A phenylalanine sits in a loop of ferrous iron transport protein A from Synergistota, offering an aromatic handle to an antibody Fv. The same site includes a basic stretch of helix and the target's N-terminus. All structures and binding outcomes here came from a predictive model, and none was measured.

Target sequence: MATMLCSLTDGQTAKIVELPQGMSGRRLEALGLRPGKVVTKVSGMPFCGPITVILDGRQIAIGHGICRKVAVEPLAGRKAP

Starting Fv: VH: QVQLQESGPGLVKPSETLSLTCTVSGFSDTDAAFHWVRQAPGKGLEWLGVIDLDGWTYYNTPFTSRLTISVDTSKNQFSLKLSSVTAADTAVYYCARDDITWLDHWGQGTLVTVSS VL: EIVLTQSPDFQSVTPKEKVTITCRASQSVDKFFHWYQQKPDQSPKLLIKHVSELHSGIPSRFSGSGSGTDFTLTINSLEAEDAATYYCQQAYTYPLTFGQGTKLEIK

The predicted pose of the binder on its target:
């Protein structure tokens, strides 16, 4: 089930489903975020504050106003049986 | 201090378009988003959608074909248009501002009656 | 979408009693969960945010608890002014959803 990027918990991995249109989306694309990419949340405010994610081995900081607009699909913490 | 006030016609004929405006005073945060929520008489709260200052929107699923939310930053106004209304759209309409994920400021609400 | 089911739908209570309202989510919403109070003919008012954090100006007789799918709003000593309808809300994913409401009346 898709959720907001800012709703991930620390250490959670998710696949990007959709980026926002406009300037926010273009900023994220310039950083390498696009649908299908997998990110891992490193840290953030306790509830939907600014966050840091790992994408392709790099750390990227994303503000609240942008991360609330990024749809992601959480991936299970364990591989399927 | 943020204050929100809804405005628009209180009576709309079936099949026409319901139009409302939310005027925001005291607004200074570019990260805030604004929501429309309605409440049919005697019923619960129904979330309609959200818009931010960049014009990004998300609409509740039943409304994706009829609902348009827009922003005019020069007037500090957010608007709702709901097309093809029926009696089921009769409700009190609220605009609200979020802080992160909770709606901490609400307008007073405006009743819209859909009647021939 | 995430369905929130409140219990009870209605409760008639005596002042000074403890009141408990529950909200169950159809899937985990983690801690992205809030409570609102709506008095008759008024707008909803934010009561408790992020499960258990009282919003500014809310009396300490209100408290919230829970996580995941099961959440509770507690009023430890009911006052007459607490007669209202209470709504839970999840903010884990879009669309945002509210519970159907719990109406409290004073006996």
């Amino acid at each position: 089930m898709a959720t907001m990027l800012c709703s991930l918990t620390d250490g959670q991995t998710a696949k990007i489903v959709e980026l926002p249109q406009g300037m926010s989306g273009r900023r994220l694309e310039a950083l390498g975020l696009r649908p299908g990419k997998v990110v891992t949340k490193v840290s953030g405010m306790p509830f939907c504050g600014p966050i840091t994610v790992i994408l392709d081995g790099r750390q990227i900081a994303i503000g609240h106003g942008i991360c609330r607009k990024v749809a992601v699909e959480p991936l299970a913490g364990r591989k399927a049986p | 201090q943020v204050q929100l006030q809804e405005s628009g016609p209180g009576l709309v004929k079936p099949s026409e378009t319901l139009s409302l405006t939310c005027t925001v005073s005291g607004f200074s945060d570019t990260d805030a988003a604004f929501h429309w929520v309605r409440q049919a008489p005697g019923k619960g709260l129904e979330w309609l959608g959200v818009i931010d200052l960049d014009g990004w929107t998300y609409y509740n699923t039943p409304f994706t074909s009829r609902l348009t939310i827009s922003v005019d930053t020069s007037k500090n106004q957010f608007s709702l248009k709901l097309s093809s209304v029926t009696a089921a759209d009769t409700a009190v309409y609220y605009c609200a501002r979020d802080d992160i994920t909770w709606l901490d400021h609400w307008g007073q609400g405006t009743l819209v009656t859909v009647s021939s | 979408e995430i369905v929130l089911t409140q219990s009870p739908d209605f409760q008639s209570v005596t002042p000074k009693e403890k009141v408990t309202i529950t909200c169950r989510a159809s899937q985990s919403v983690d801690k992205f969960f809030h409570w609102y109070q709506q008095k008759p003919d008024q707008s909803p008012k934010l009561l408790i945010k992020h499960v258990s954090e009282l919003h500014s100006g809310i009396p300490s007789r209100f408290s919230g608890s829970g996580s995941g799918t099961d959440f509770t709003l507690t009023i430890n000593s009911l006052e007459a002014e607490d007669a209202a309808t209470y709504y839970c809300q999840q903010a884990y994913t879009y669309p945002l959803t509210f519970g159907q409401g719990t109406k409290l009346e004073i006996k």

Numbering runs sequentially along each chain. Antibody residues carry a VH or VL label, and target residues carry none.

In the starting model, Phe47 was surrounded by VH Ile100, VH Trp102, VL Phe32 and VL His50. On the helix, Arg68 formed a salt bridge with VH Asp98, and Lys69 with VH Asp52 and VH Asp54. CDR-L3 lay along the N-terminus.

## Candidate 1: across the VL loops

Together, VL F32L, H50D and Y94T were predicted to be severely damaging. VL Phe32 had rested against Ser7, Phe47 and Cys48, VL His50 against Phe47, and VL Tyr94 against Met4. With all three rings gone, the model could not place the Fv reliably. Lost aromatic packing is a plausible cause, though no single substitution can be blamed.

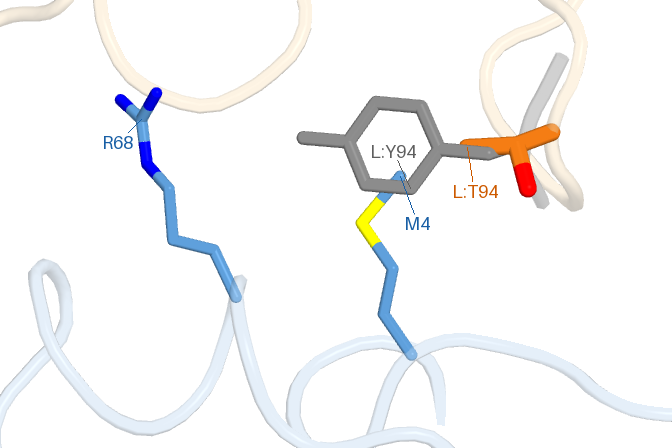
VL Y94T is overlaid on the earlier pose near Met4 and Arg68, with the old side chain gray, the new one orange and target residues blue. Each close-up shows one of several predicted models, with close polar atoms joined by dashes; the text goes by what most predictions agree on, which may be fewer bonds.

## Candidate 2: VL position 92

VL Y92I made the Fv less likely to bind, by the model. The tyrosine had lain against Thr3 and Ser7 while its backbone hydrogen-bonded to both. Isoleucine left the binding geometry uncertain, perhaps because a branched side chain covers this surface less well than a flat ring.

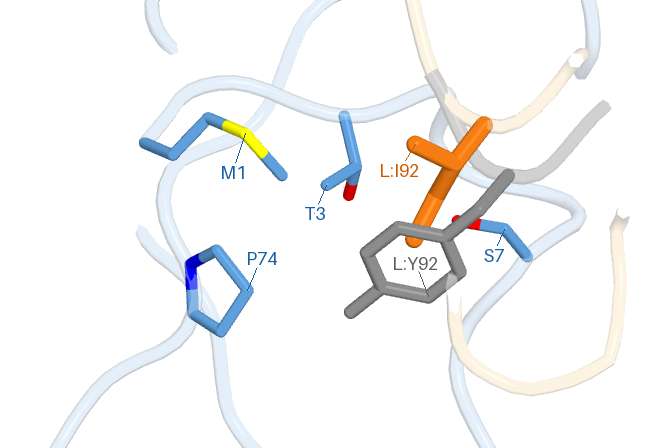
VL Y92I is shown with Met1, Thr3, Ser7 and Pro74.

## Candidate 3: CDR-H1, CDR-H3 and CDR-L3

The combination of VH A33W, VH T101R and VL Y92F was predicted to be tolerated, without a gain. VH Ala33 had only grazed Arg68, whereas tryptophan reached Gly65, Arg68 and Lys69. VH Arg101 traded threonine's Cys48 contact for Phe47, Arg68 and a hydrogen bond to Ser7. VL Phe92 kept the tyrosine's contacts, suggesting that the hydroxyl was dispensable. The starting Fv remained the working design.

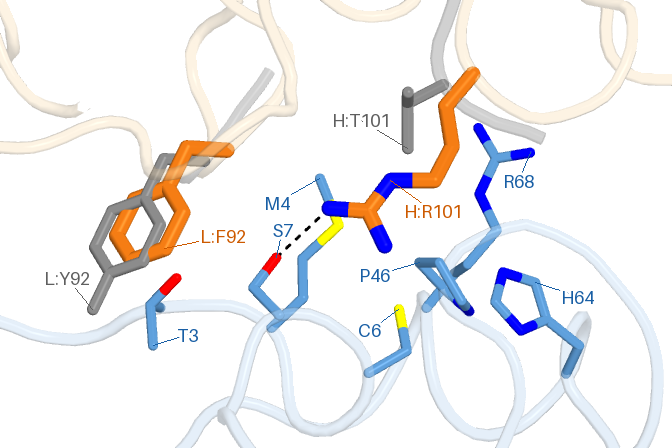
VL Y92F and VH T101R appear with target residues including Thr3, Ser7 and Arg68.

## Candidate 4: both CDR3 loops

For VH D98T, VH T101V and VL L96W, the predicted effect was strongly negative. The original residues had supplied, respectively, the Arg68 salt bridge, packing against Cys48 and a glancing contact with Met4. No dependable complex emerged. Losing the charge could have mattered, as could crowding by the tryptophan.

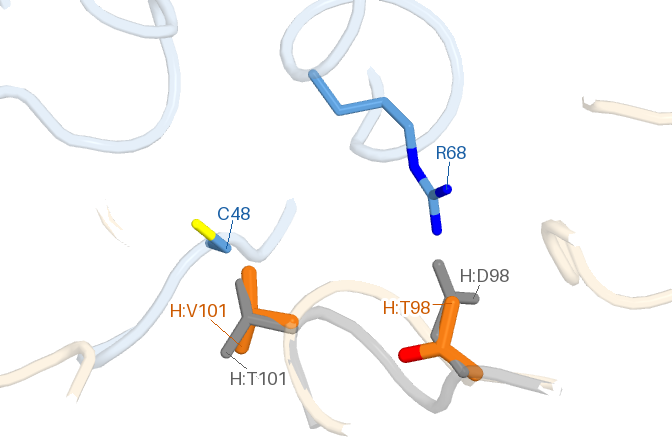
VH T101V and D98T are overlaid on the earlier pose beside Cys48 and Arg68.

## Candidate 5: VL position 93

VL T93M was predicted to diminish binding. Threonine had hydrogen-bonded to the Ala2 backbone and touched Thr3, while methionine gave no trustworthy placement. Its longer side chain may fit poorly so close to the target's backbone.

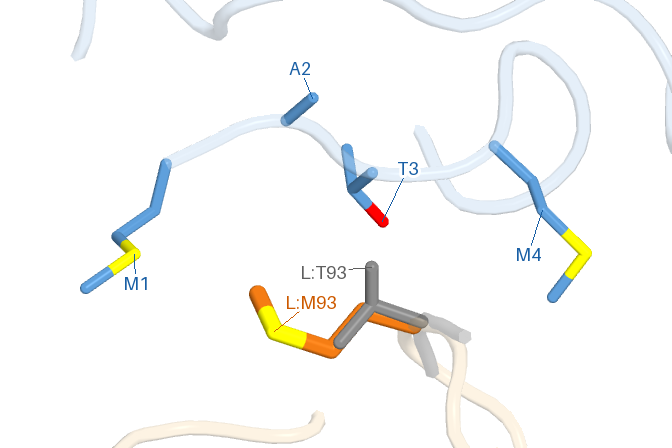
VL T93M is shown alongside Met1, Ala2, Thr3 and Met4.

## Candidate 6: VH position 54

With VH D54Y, the Fv was far less likely to bind, by the model. A bulky neutral ring replaced a carboxylate that had paired with Lys69, and the pose became uncertain. That salt bridge was probably an important anchor.

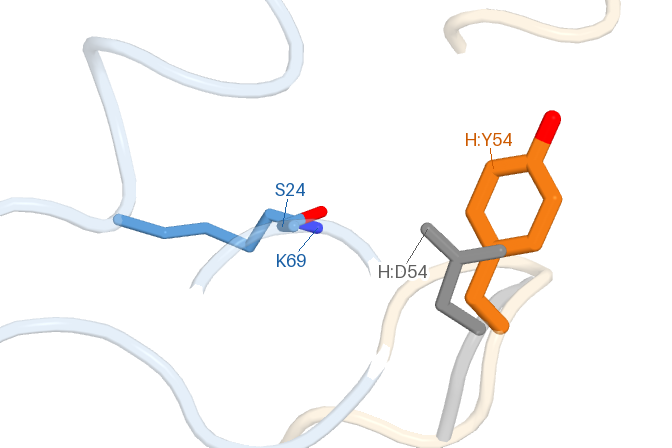
VH D54Y is superimposed on the earlier pose near Ser24 and Lys69.

## Candidate 7: VL position 96

VL L96D was predicted to be highly damaging. Leucine had merely brushed Met4, so direct contacts hardly explain why the model no longer settled on a complex. This position usually lies where VH meets VL, and burying a charge there may be costly.

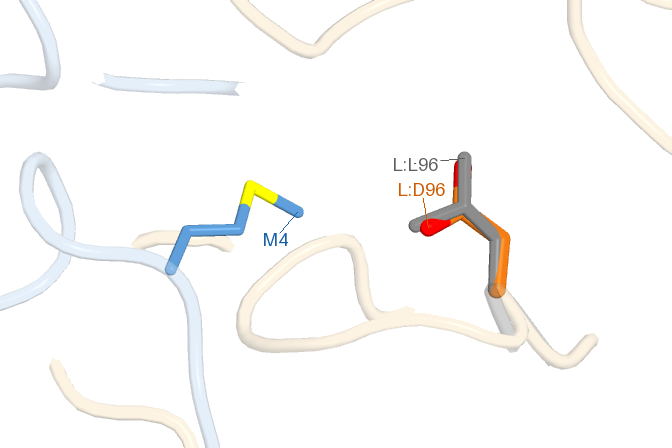
VL L96D is laid over the earlier pose next to Met4.

## Candidate 8: VH position 54 again

VH D54E was predicted to boost binding. Glutamate preserved the Lys69 salt bridge and added a hydrogen bond to Ser24. Set beside the tyrosine result, this suggests that the position needed its negative charge and benefited from one more methylene of reach. The substitution entered the working design.

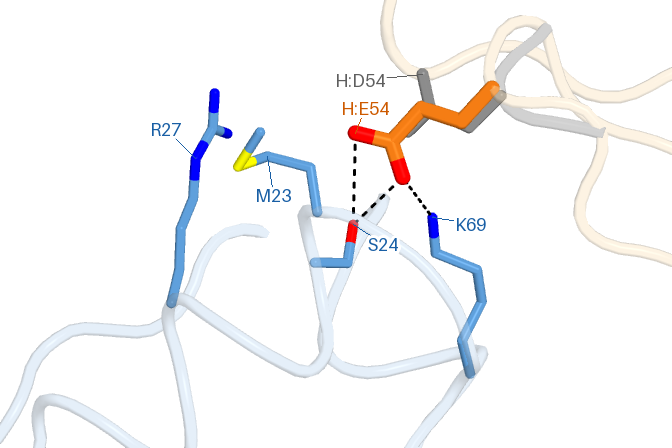
VH D54E appears with Met23, Ser24, Arg27 and Lys69.

## Candidate 9: VH position 33

The predicted effect of VH A33G was positive, and it was kept. Glycine, like alanine, only skimmed Arg68, but its neighbours shifted. VH Trp56 and VH Ile100 now pressed against Arg68, and VL Tyr94 hydrogen-bonded to it. Packing was lost between VH Asp52 and Lys69, and between VH Ile100 and Phe47.

Glycine's flexibility may have let the loops settle around the arginine. Simple relief of crowding is less convincing, since tryptophan had fitted here in candidate 3.

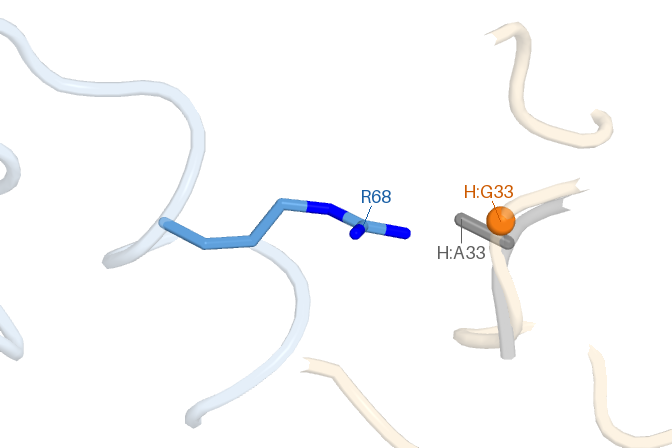
VH A33G is shown beside Arg68.

## Candidate 10: VH position 102

VH W102Y was predicted to be tolerated, with no advantage, and was not adopted. Tryptophan had touched Phe47, whereas the smaller tyrosine made no consistent target contact. That piece of aromatic packing apparently contributed little.

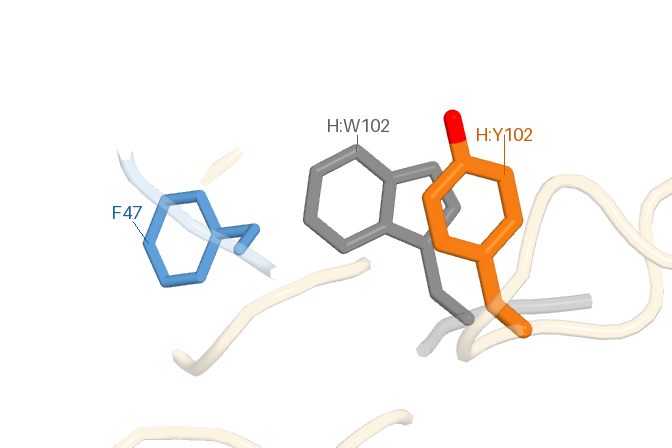
VH W102Y is drawn with Phe47.

## Candidate 11: VL position 92 again

VL Y92M was predicted to diminish binding sharply. The backbone hydrogen bonds to Thr3 and Ser7 survived, as did packing against Ser7, but packing against Thr3 disappeared. Elsewhere, VH Trp56 left Pro20 and VL Tyr94 lost its bond to Arg68. Together with isoleucine and phenylalanine, methionine pointed to a need for a ring here.

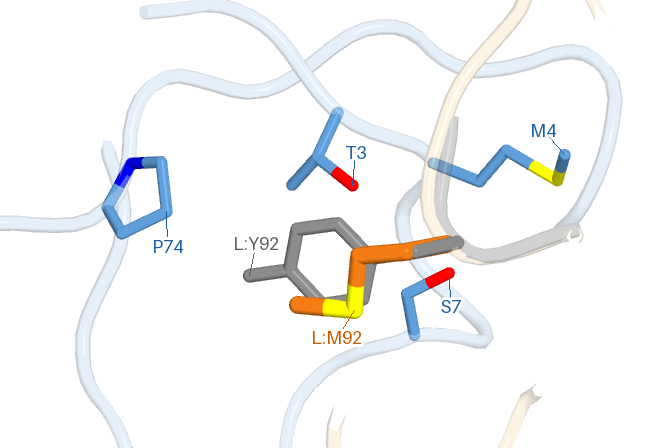
VL Y92M appears among Thr3, Met4, Ser7 and Pro74.

## Candidate 12: VH position 53

For VH L53Y, the predicted effect was neutral. Neither side chain engaged the target steadily, despite sitting between the acidic partners of Lys69. The working design kept leucine.

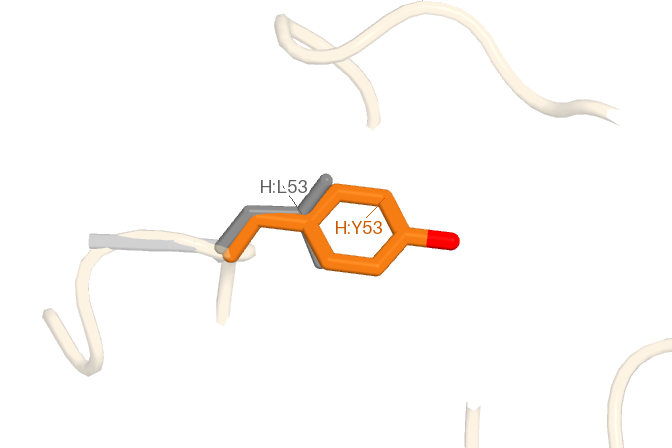
VH L53Y is shown with no target residue close enough to draw.

## Candidate 13: CDR-H2, CDR-H3 and CDR-L3

VH T57R, VH W102Y and VL T93S left the Fv about as likely to bind, by the model, and were set aside. VH position 57 had no stable target contact either way, and VH Tyr102 again missed Phe47. VL Ser93 kept the Thr3 contact but lost the Ala2 hydrogen bond, while the VH Ile100 backbone gained one to Arg68. Small size may therefore matter more at VL position 93 than that bond, although compensation is possible.

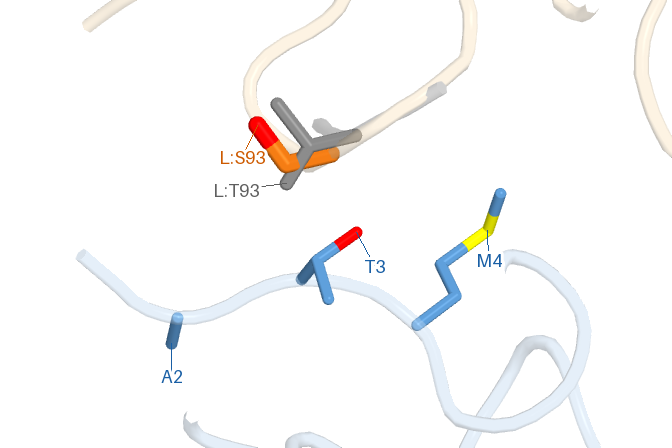
VL T93S is drawn with Ala2, Thr3 and Met4.

## Candidate 14: CDR-H2 and CDR-L1

As a set, VH Y58R, VL D30N and VL F33L were predicted to be advantageous. VH Tyr58 had lacked a steady partner, but arginine formed a salt bridge with Glu18. VL Asp30 had been at the fringe of Ser7 and Thr9, and asparagine, whose amide can donate hydrogen bonds, engaged the Ser7 backbone. VL position 33 made no lasting target contact before or after.

Arg68 also exchanged its hydrogen bond with VL Tyr94 for one with the VH Ile100 backbone. The new polar contacts plausibly helped, but none was tested alone. All three substitutions were carried forward.

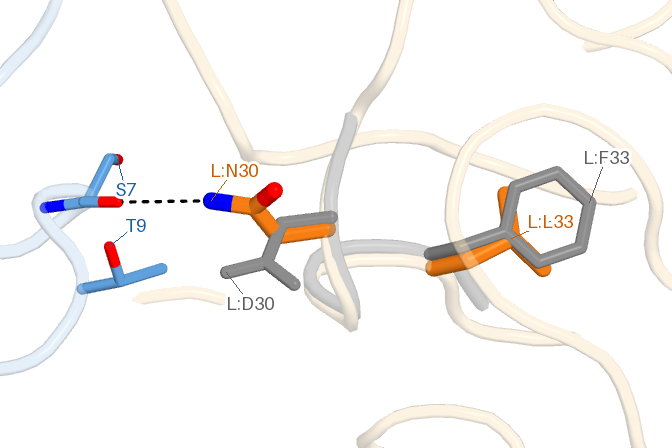
VL D30N and F33L appear with Ser7 and Thr9.

## Candidate 15: CDR-H3, CDR-L1 and CDR-L2

Combining VH W102Y with VL K31D and VL E53T made the Fv more likely to bind, by the model. VH Trp102 had by now lost steady contact with the target, and tyrosine just reached Phe47. VL Thr53 sat against that ring, which glutamate had only grazed. Neither residue at VL position 31 held a target contact.

A small uncharged side chain may suit Phe47 better than a carboxylate, but the gain belonged to the group, which joined the working design.

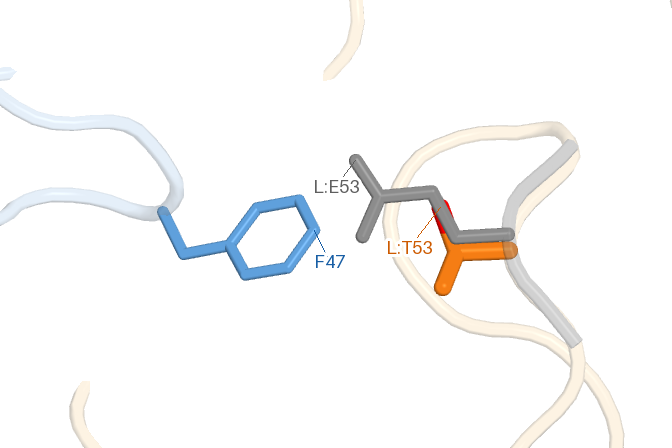
VL E53T is shown next to Phe47.

## Candidate 16: VL position 94

VL Y94I had a negative predicted effect and was dropped. Isoleucine still contacted Met4, and VL Asn30 picked up Thr9. However, VH Asp31 lost His64, VH Trp56 lost Pro20 and VL Thr53 lost Phe47. Such scattered changes suggest that the tyrosine helped set the orientation of the whole Fv.

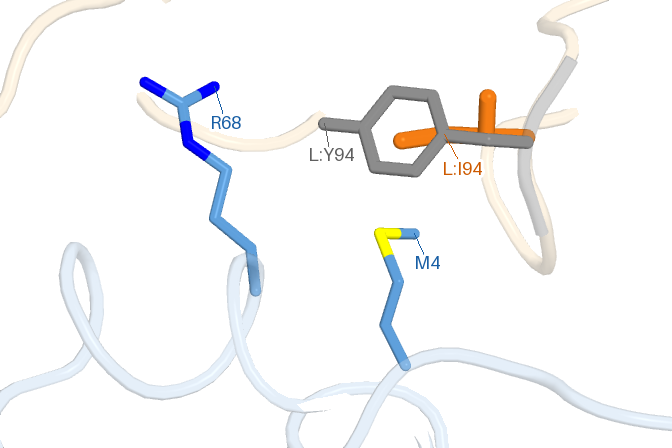
VL Y94I is drawn with Met4 and Arg68.

## The final design

Candidate 15 was the best overall and, by the model, far more likely to bind than the starting Fv. It carried VH A33G, D54E, Y58R and W102Y, with VL D30N, K31D, F33L and E53T.

Final Fv: VH: QVQLQESGPGLVKPSETLSLTCTVSGFSDTDAGFHWVRQAPGKGLEWLGVIDLEGWTRYNTPFTSRLTISVDTSKNQFSLKLSSVTAADTAVYYCARDDITYLDHWGQGTLVTVSS VL: EIVLTQSPDFQSVTPKEKVTITCRASQSVNDFLHWYQQKPDQSPKLLIKHVSTLHSGIPSRFSGSGSGTDFTLTINSLEAEDAATYYCQQAYTYPLTFGQGTKLEIK

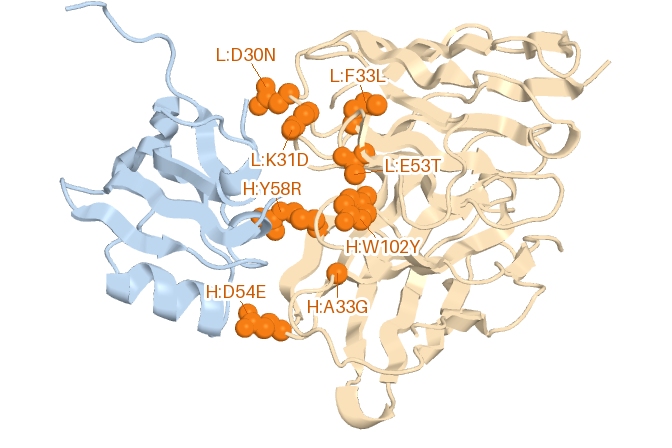
The final complex shows the target in pale blue and the Fv in pale orange, with side chains that differ from the start as orange spheres.

## What this target wants

Around the basic helix, the predictions favored acidic partners: VH Asp52 and VH Glu54 for Lys69, and VH Asp98 for Arg68. They also favored glycine at VH position 33, with hydrophobic VH Trp56 and VH Ile100 resting against Arg68.

Along the N-terminus, they preferred aromatic rings at VL positions 92 and 94, flanking a small hydroxyl-bearing residue. Grouped substitutions gave more tentative support to VH Arg58 opposite Glu18, VL Asn30 at the Ser7 backbone, and VL Thr53 joining VL His50 at Phe47.

By the model, the changes to avoid were replacing the acid at VH position 54 with a neutral ring, swapping either CDR-L3 tyrosine for an aliphatic residue, lengthening VL Thr93, and putting an acid in place of VL Leu96.